# Side-chain swaps in a nanobody directed at a glycine cleavage repressor

The target is the glycine cleavage system transcriptional repressor from Gammaproteobacteria.

Target sequence: MKQSIVISVLGEDSPGLVESLSKLVVAHQGDWVESRMASLAGQFAGILQVDLPIDQVQPFSQALEQADFGLKVIFEAAVTDATQAPMKTYQLELVGQDRPGIIHKLSSVLAQLNVNVDELETEVVEASMSGEHLFKASIRIEVSAADGADAIADALEAIANELIVDIELAES

Starting nanobody, numbered sequentially rather than by an antibody scheme: QVQLVESGGGLVQAGGSLRLSCAASGFTVGEKKMAWYRQAPGKEREWVAAIRKGTDYAKYADSVKGRFTISRDNAKNTVYLQMNSLKPEDTAVYYCYVIADGPYWGQGTQVTVSA

Computed backbone of the complex, before any changes:
Amino acid sequence: MKQSIVISVLGEDSPGLVESLSKLVVAHQGDWVESRMASLAGQFAGILQVDLPIDQVQPFSQALEQADFGLKVIFEAAVTDATQAPMKTYQLELVGQDRPGIIHKLSSVLAQLNVNVDELETEVVEASMSGEHLFKASIRIEVSAADGADAIADALEAIANELIVDIELAES
Amino acid sequence: QVQLVESGGGLVQAGGSLRLSCAASGFTVGEKKMAWYRQAPGKEREWVAAIRKGTDYAKYADSVKGRFTISRDNAKNTVYLQMNSLKPEDTAVYYCYVIADGPYWGQGTQVTVSA
Repeated sequence: MKQSIVISVLGEDSPGLVESLSKLVVAHQGDWVESRMASLAGQFAGILQVDLPIDQVQPFSQALEQADFGLKVIFEAAVTDATQAPMKTYQLELVGQDRPGIIHKLSSVLAQLNVNVDELETEVVEASMSGEHLFKASIRIEVSAADGADAIADALEAIANELIVDIELAES
Repeated sequence: QVQLVESGGGLVQAGGSLRLSCAASGFTVGEKKMAWYRQAPGKEREWVAAIRKGTDYAKYADSVKGRFTISRDNAKNTVYLQMNSLKPEDTAVYYCYVIADGPYWGQGTQVTVSA
């Protein structure tokens, strides 16, 4: 009998962290199911879902806590409720001149519309010709299949003009 | 390289009309969202109108809705702002705006509406 657990990790980035983590998963008869991991500003962080035999959960958690690869680890049981209404996924791409408050204003609109944010990636880049700083965001959102994208697109367009950014919304 | 050049500004009496032009180079106007902004003395730059890429669908600030029309001519690579029923409150420098590989503003064209 297998149990699904979720693990979060955080620590200083170094080569071989994923390999070390995967070795422990395999050593405890675990399956690496789904994960989101990234390196930012010298730190490695992420979450992963592992399915493993119930009798391996305690040994696995102990091995992770005792492992000397420099990651802080948190464990949770996975939530496996599958009774949800159909959802549609959209990709939101935002680009504009870098200025404070873009993410706050954007996230406020999405929250007012009860839109779930699955992933959010941001970066500040230098424009090649002007040398000005651009803010870019790539956001994956989920919307009830019963709700139309038009209301979301309209609300996003209103704030895009206020914030002087371009926003594109496409069904994924 | 991307360049935006506005023209068509000037002095006009209240109730009059002007058409602003924004000639673009370095990109195709039909492939980008294009917008007009304006800035009155002592005020922050505010949005006036925008036209979506790939369509003629346009949106307007409440203060100009029904009086201003944004359009584009892909053959001339130019965006227009037709301004009708002008009011003294419309007095500002008008800027064309696009994001291509970065944000680009034109130099601006002065519109002055006298009472």

All structures and binding outcomes described here are computed, and none has been measured.

(1) The first candidate carries D101G in the binder's CDR3, and it would seem that this swap leaves predicted affinity lower. Asp101 hydrogen-bonds to Ser128 in a target loop, and glycine has no side chain to do so. The candidate cannot be placed on the target with confidence, so blaming the missing bond or a more flexible CDR3 remains conjecture.

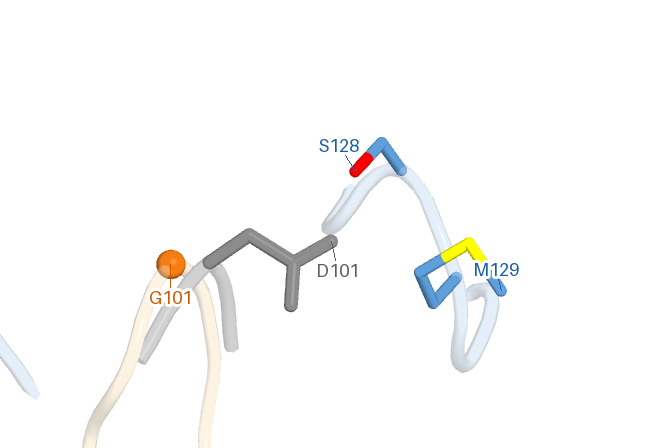
D101G beside target Ser128 and Met129, with the old side chain in gray, the new one in orange and target residues in blue. Dashes in these pictures mark polar contacts in a single prediction; the text follows the consensus of the predictions, so the two can differ.

(2) Judged against the parent sequence, still the starting nanobody, D101Y confers diminished predicted binding. A bulky, neutral ring replaces the small carboxylate that bonds to target Ser128. No reliable binding geometry emerges here either, but the two results together suggest that aspartate's size or charge suits this position.

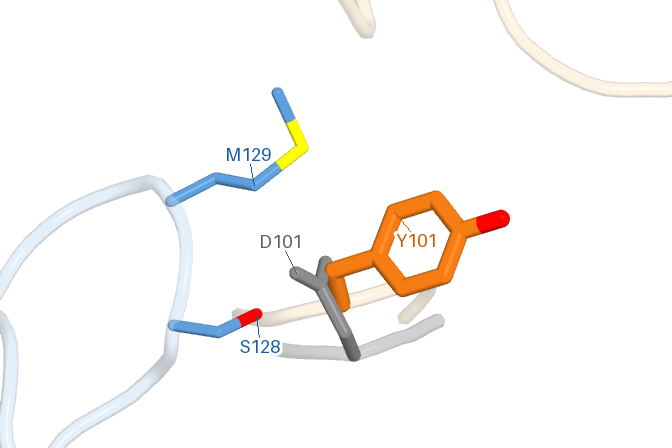
D101Y beside target Ser128 and Met129.

(3) The I99E form of the binder is predicted to grip the target far less tightly. Ile99 in CDR3 rests against target Val95, Val165 and Asp166. Although the candidate's placement is uncertain, a carboxylate would probably be costly to bury against two valines and would be repelled by the aspartate.

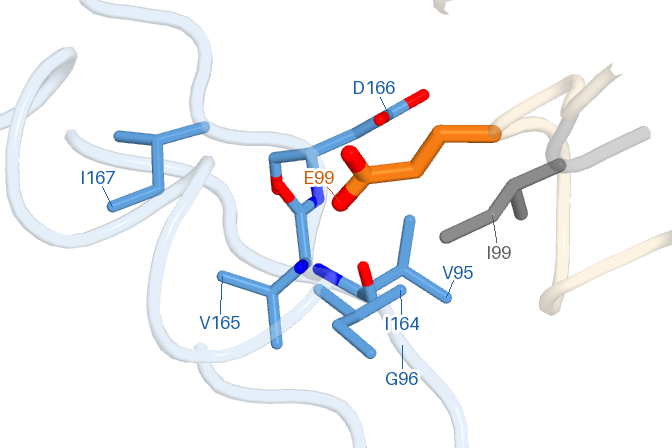
I99E laid onto the parent's pose, among target Val95, Gly96 and Ile164 to Ile167.

(4) P103T, also in CDR3, appears to leave predicted affinity higher. Pro103 lies against target Gln97 and Leu134, whereas threonine lies against Gln97 and Glu132 and gains both side-chain and backbone hydrogen bonds with Glu132. Proline has neither a hydroxyl nor an amide hydrogen to donate, which plausibly explains the gain, even though binder Asp101 loses its bond to target Ser128. This candidate becomes the parent sequence.

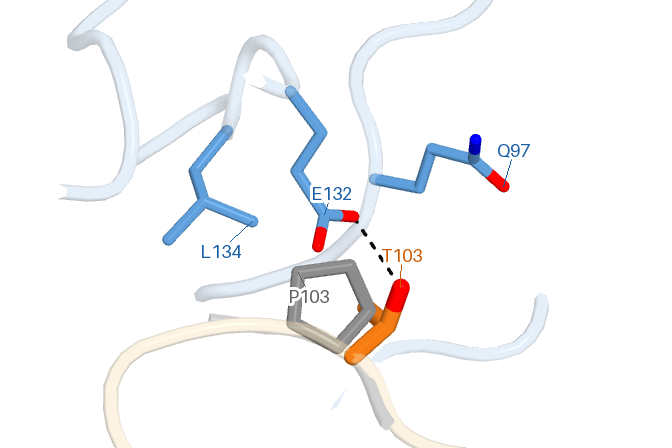
P103T with target Gln97, Glu132 and Leu134.

(5) Relative to that parent, Y97W confers improved binding in the model and is carried forward. Tyr97 in CDR3 contacts target Ile164 and hydrogen-bonds to its backbone. Tryptophan gives up the bond but spans both Ile164 and Val165. The broader nonpolar contact seems to outweigh that loss, along with the packing lost between binder Ile99 and target Asp166, and between binder Thr103 and target Gln97 and Glu132.

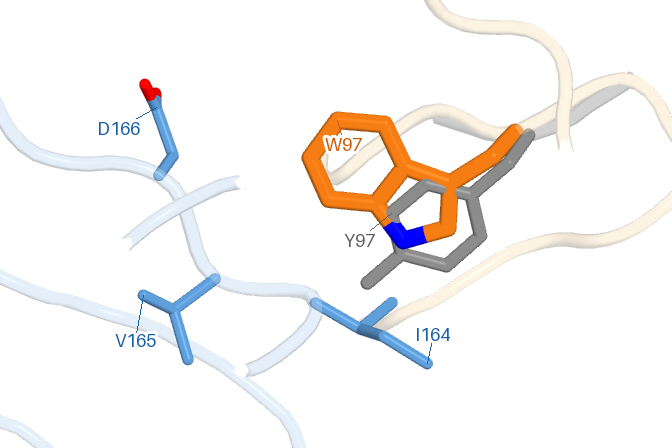
Y97W with target Ile164, Val165 and Asp166.

(6) The Y57K form is expected to hold the target about as tightly as the parent, which is retained. Tyr57 in CDR2 only grazes Asp154 and Glu157 on a target helix. Lysine could in principle pair with either acid, but it forms no lasting contact, suggesting that a nearby opposite charge is not enough.

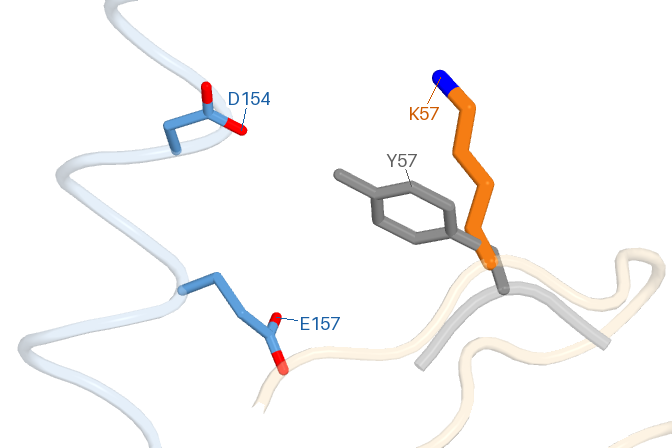
Y57K near target Asp154 and Glu157.

(7) It would seem that W97S leaves computed affinity far lower. Serine makes no stable contact where tryptophan covers target Ile164 and Val165, and renewed packing of binder Ile99 on target Asp166 does not compensate. The side chain is probably too short and polar for this hydrophobic patch.

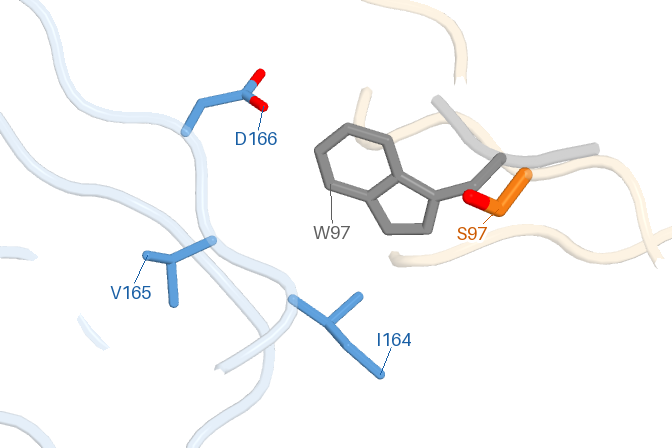
W97S with target Ile164, Val165 and Asp166.

(8) Judged against the parent sequence, R52P/Y57Q confers essentially no change in predicted binding and is not adopted. Binder Arg52 gives up a salt bridge to target Glu157, Tyr57 gives up its glancing contacts, and neither replacement engages the target steadily. The bridge appears dispensable in this background, although the two swaps could offset each other.

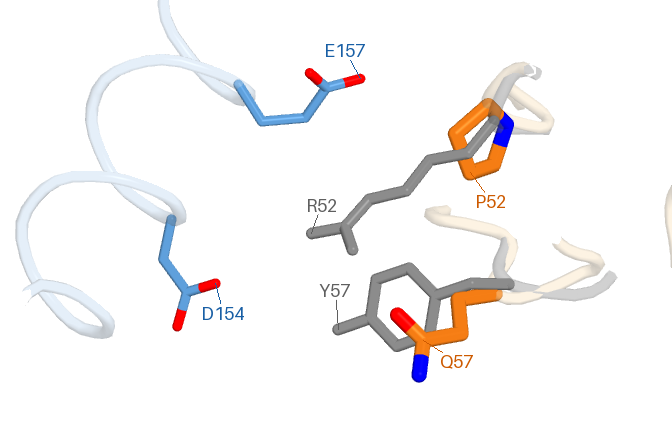
R52P/Y57Q near target Asp154 and Glu157.

(9) The T103G form grips the target less tightly in the model. Threonine's hydrogen bonds to target Glu132 disappear, and glycine merely brushes Glu132 and Leu134. Binder Ile99 gains packing on target Gly96 and Asp166 without making up the difference, which supports the inference that those bonds matter.

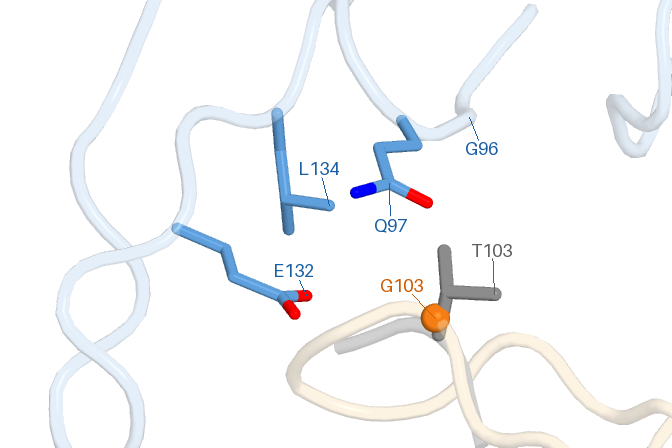
T103G with target Gly96, Gln97, Glu132 and Leu134.

(10) I99Y seems to leave predicted affinity lower. Tyrosine keeps the contact with target Val95 and reaches Leu134 and Asp166, but loses Val165, while binder Asp101 regains its bond to target Ser128. A compact, branched hydrocarbon probably fits the two valines better than a long aromatic side chain does.

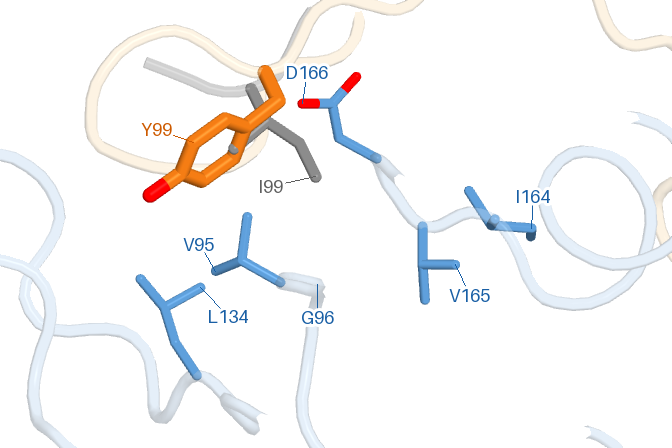
I99Y among target residues including Val95, Leu134, Val165 and Asp166.

(11) Compared with the parent, K33R in CDR1 confers diminished computed binding. Like lysine, arginine hydrogen-bonds to target Asn161 and the Val165 backbone and rests against Asp166. It adds a salt bridge to Glu157, while binder Tyr57 gains a hydrogen bond to target Asp154 and binder Ile99 meets target Gly96. These apparently favorable contacts do not explain the decline.

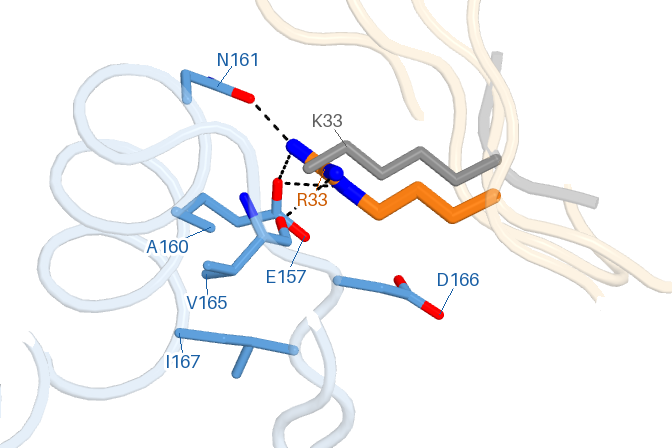
K33R among target residues including Glu157, Asn161, Val165 and Asp166.

(12) The W97V form is predicted to hold the target much less tightly. Tryptophan lies across target Ile164 and Val165, but the valine candidate has no dependable placement. Taken with the tyrosine and serine results, this suggests that hydrophobicity alone is insufficient and that the position needs the reach of a large ring.

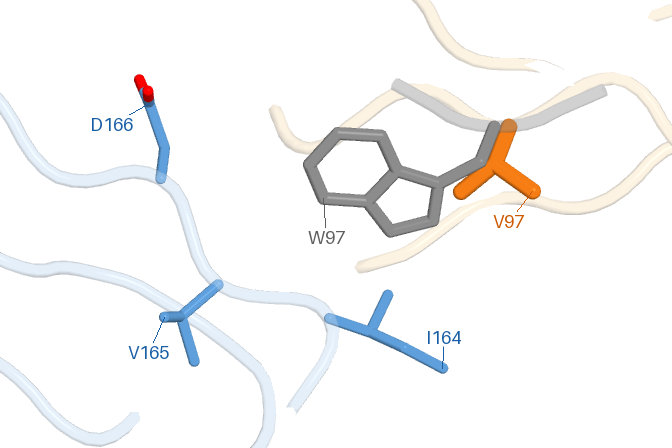
W97V with target Ile164, Val165 and Asp166.

(13) It would seem that D101M leaves modelled affinity lower. In the current parent, Asp101 only skims target Ala127, Ser128, Met129 and Leu134, and methionine skims all of these except Met129. Elsewhere, binder Lys59 loses its salt bridge to target Asp154. The local contacts explain little, so the effect may be indirect.

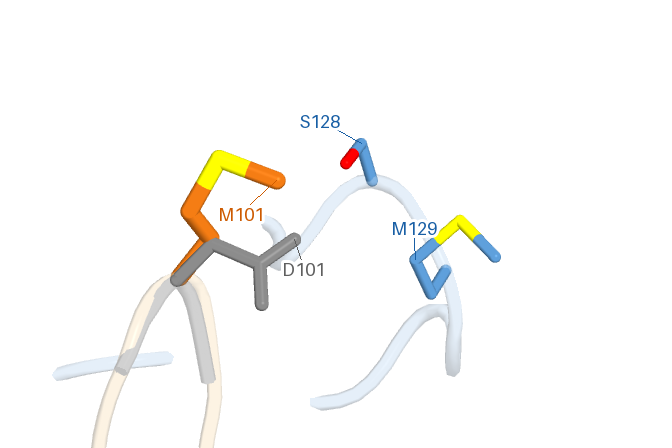
D101M beside target Ser128 and Met129.

(14) Set against the parent sequence, I99L/T103P confers weaker predicted binding. Leucine keeps target Val95 but trades Val165 for Asp166, and binder Trp97 also loses Val165. The restored proline returns to target Gln97 and Leu134, forfeiting the Glu132 hydrogen bonds. Proline's earlier showing against threonine makes it a likely contributor, but leucine's own effect is not isolated.

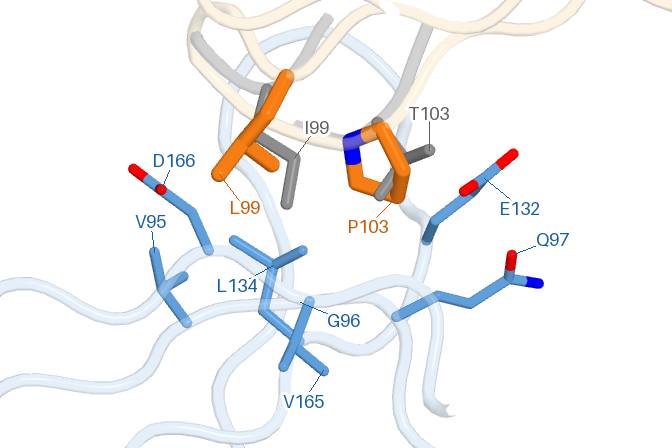
I99L/T103P among target residues including Val95, Gln97, Glu132, Leu134 and Val165.

(15) The K53D/K59Y form, altered twice in CDR2, is predicted to grip the target more tightly and becomes the parent. Lys53 and Lys59 surrender salt bridges to target Glu168 and Asp154, respectively. Tyr59 leans on target Glu157, while Asp53 sits near the like charges of target Asp166 and Glu168, ordinarily a liability. However, new salt bridges join binder Lys33 to target Glu157 and binder Arg52 to target Asp166. This rearranged pairing may account for the gain, though neither swap can be credited alone.

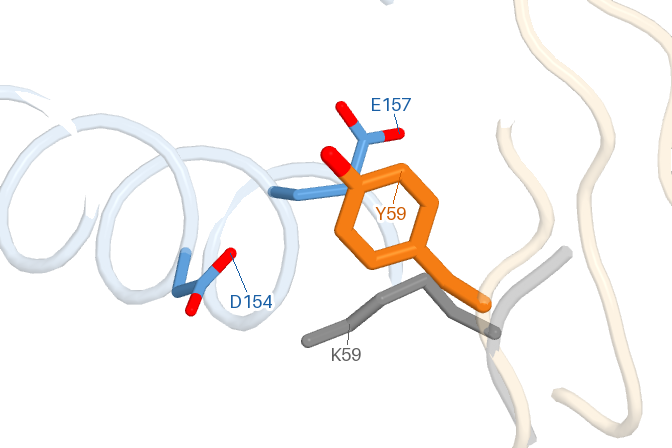
K59Y with target Asp154 and Glu157.

(16) R52L/D101N appears to leave predicted affinity below that of the new parent. Binder Arg52 now bridges target Glu157 and Asp166, whereas leucine hardly reaches Glu157. Binder Asp101 contacts target Met129 and hydrogen-bonds to its backbone, whereas asparagine only brushes Ala127, Ser128 and Leu134. Either loss could be responsible, and new packing and hydrogen bonding between binder Tyr59 and target Asp154 do not offset them.

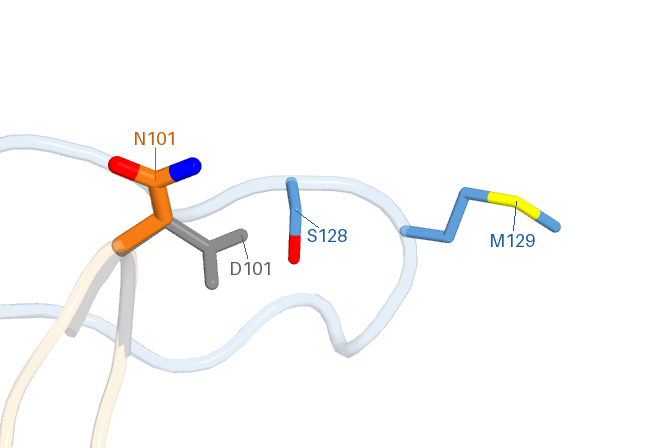
D101N beside target Ser128 and Met129.

The best design overall is candidate 15, which carries K53D/K59Y/Y97W/P103T. Its predicted binding is far better than that of the starting nanobody, and its interface is modelled with moderate confidence.

Final sequence: QVQLVESGGGLVQAGGSLRLSCAASGFTVGEKKMAWYRQAPGKEREWVAAIRDGTDYAYYADSVKGRFTISRDNAKNTVYLQMNSLKPEDTAVYYCWVIADGTYWGQGTQVTVSA

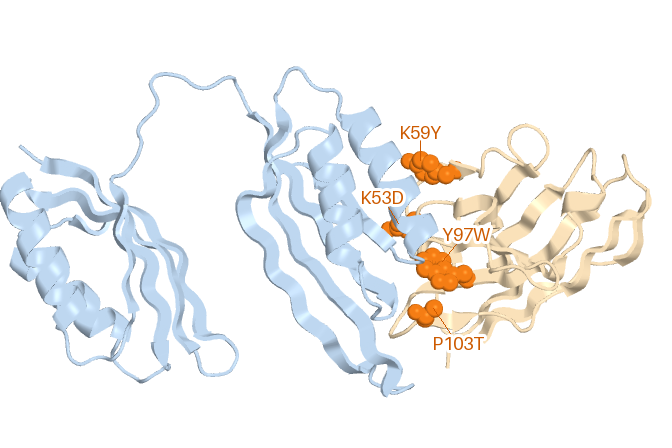
The whole final complex, with the target in pale blue, the binder in pale orange and the side chains that differ from the start as orange spheres.

The predictions favor, above all, a binder that covers the nonpolar surface formed by target Val95, Ile164 and Val165. This calls for a large aromatic at binder position 97, best tryptophan among those tried, and for isoleucine at 99. Framework Tyr37, Trp47 and Trp105 add contacts around target Asn161 and Ile164, although no swap tests them.

Around this core, the predictions favor polar partners: threonine at binder position 103 to hydrogen-bond with target Glu132, aspartate at 101 beside the target's Ser128 and Met129, and lysine rather than arginine at 33 to meet target Asn161 and Glu157. Binder Asp53 and Tyr59 are favored as a pair, in a background where Arg52 bridges target Glu157 and Asp166, while position 57 seems tolerant of change.

The swaps most worth avoiding, by the model's account, are a small residue at 97 and an acid at 99, followed by tyrosine at 99, glycine or proline at 103, and the tested replacements of Asp101. Although the site is acidic, an additional positive charge or salt bridge does not by itself ensure better predicted binding.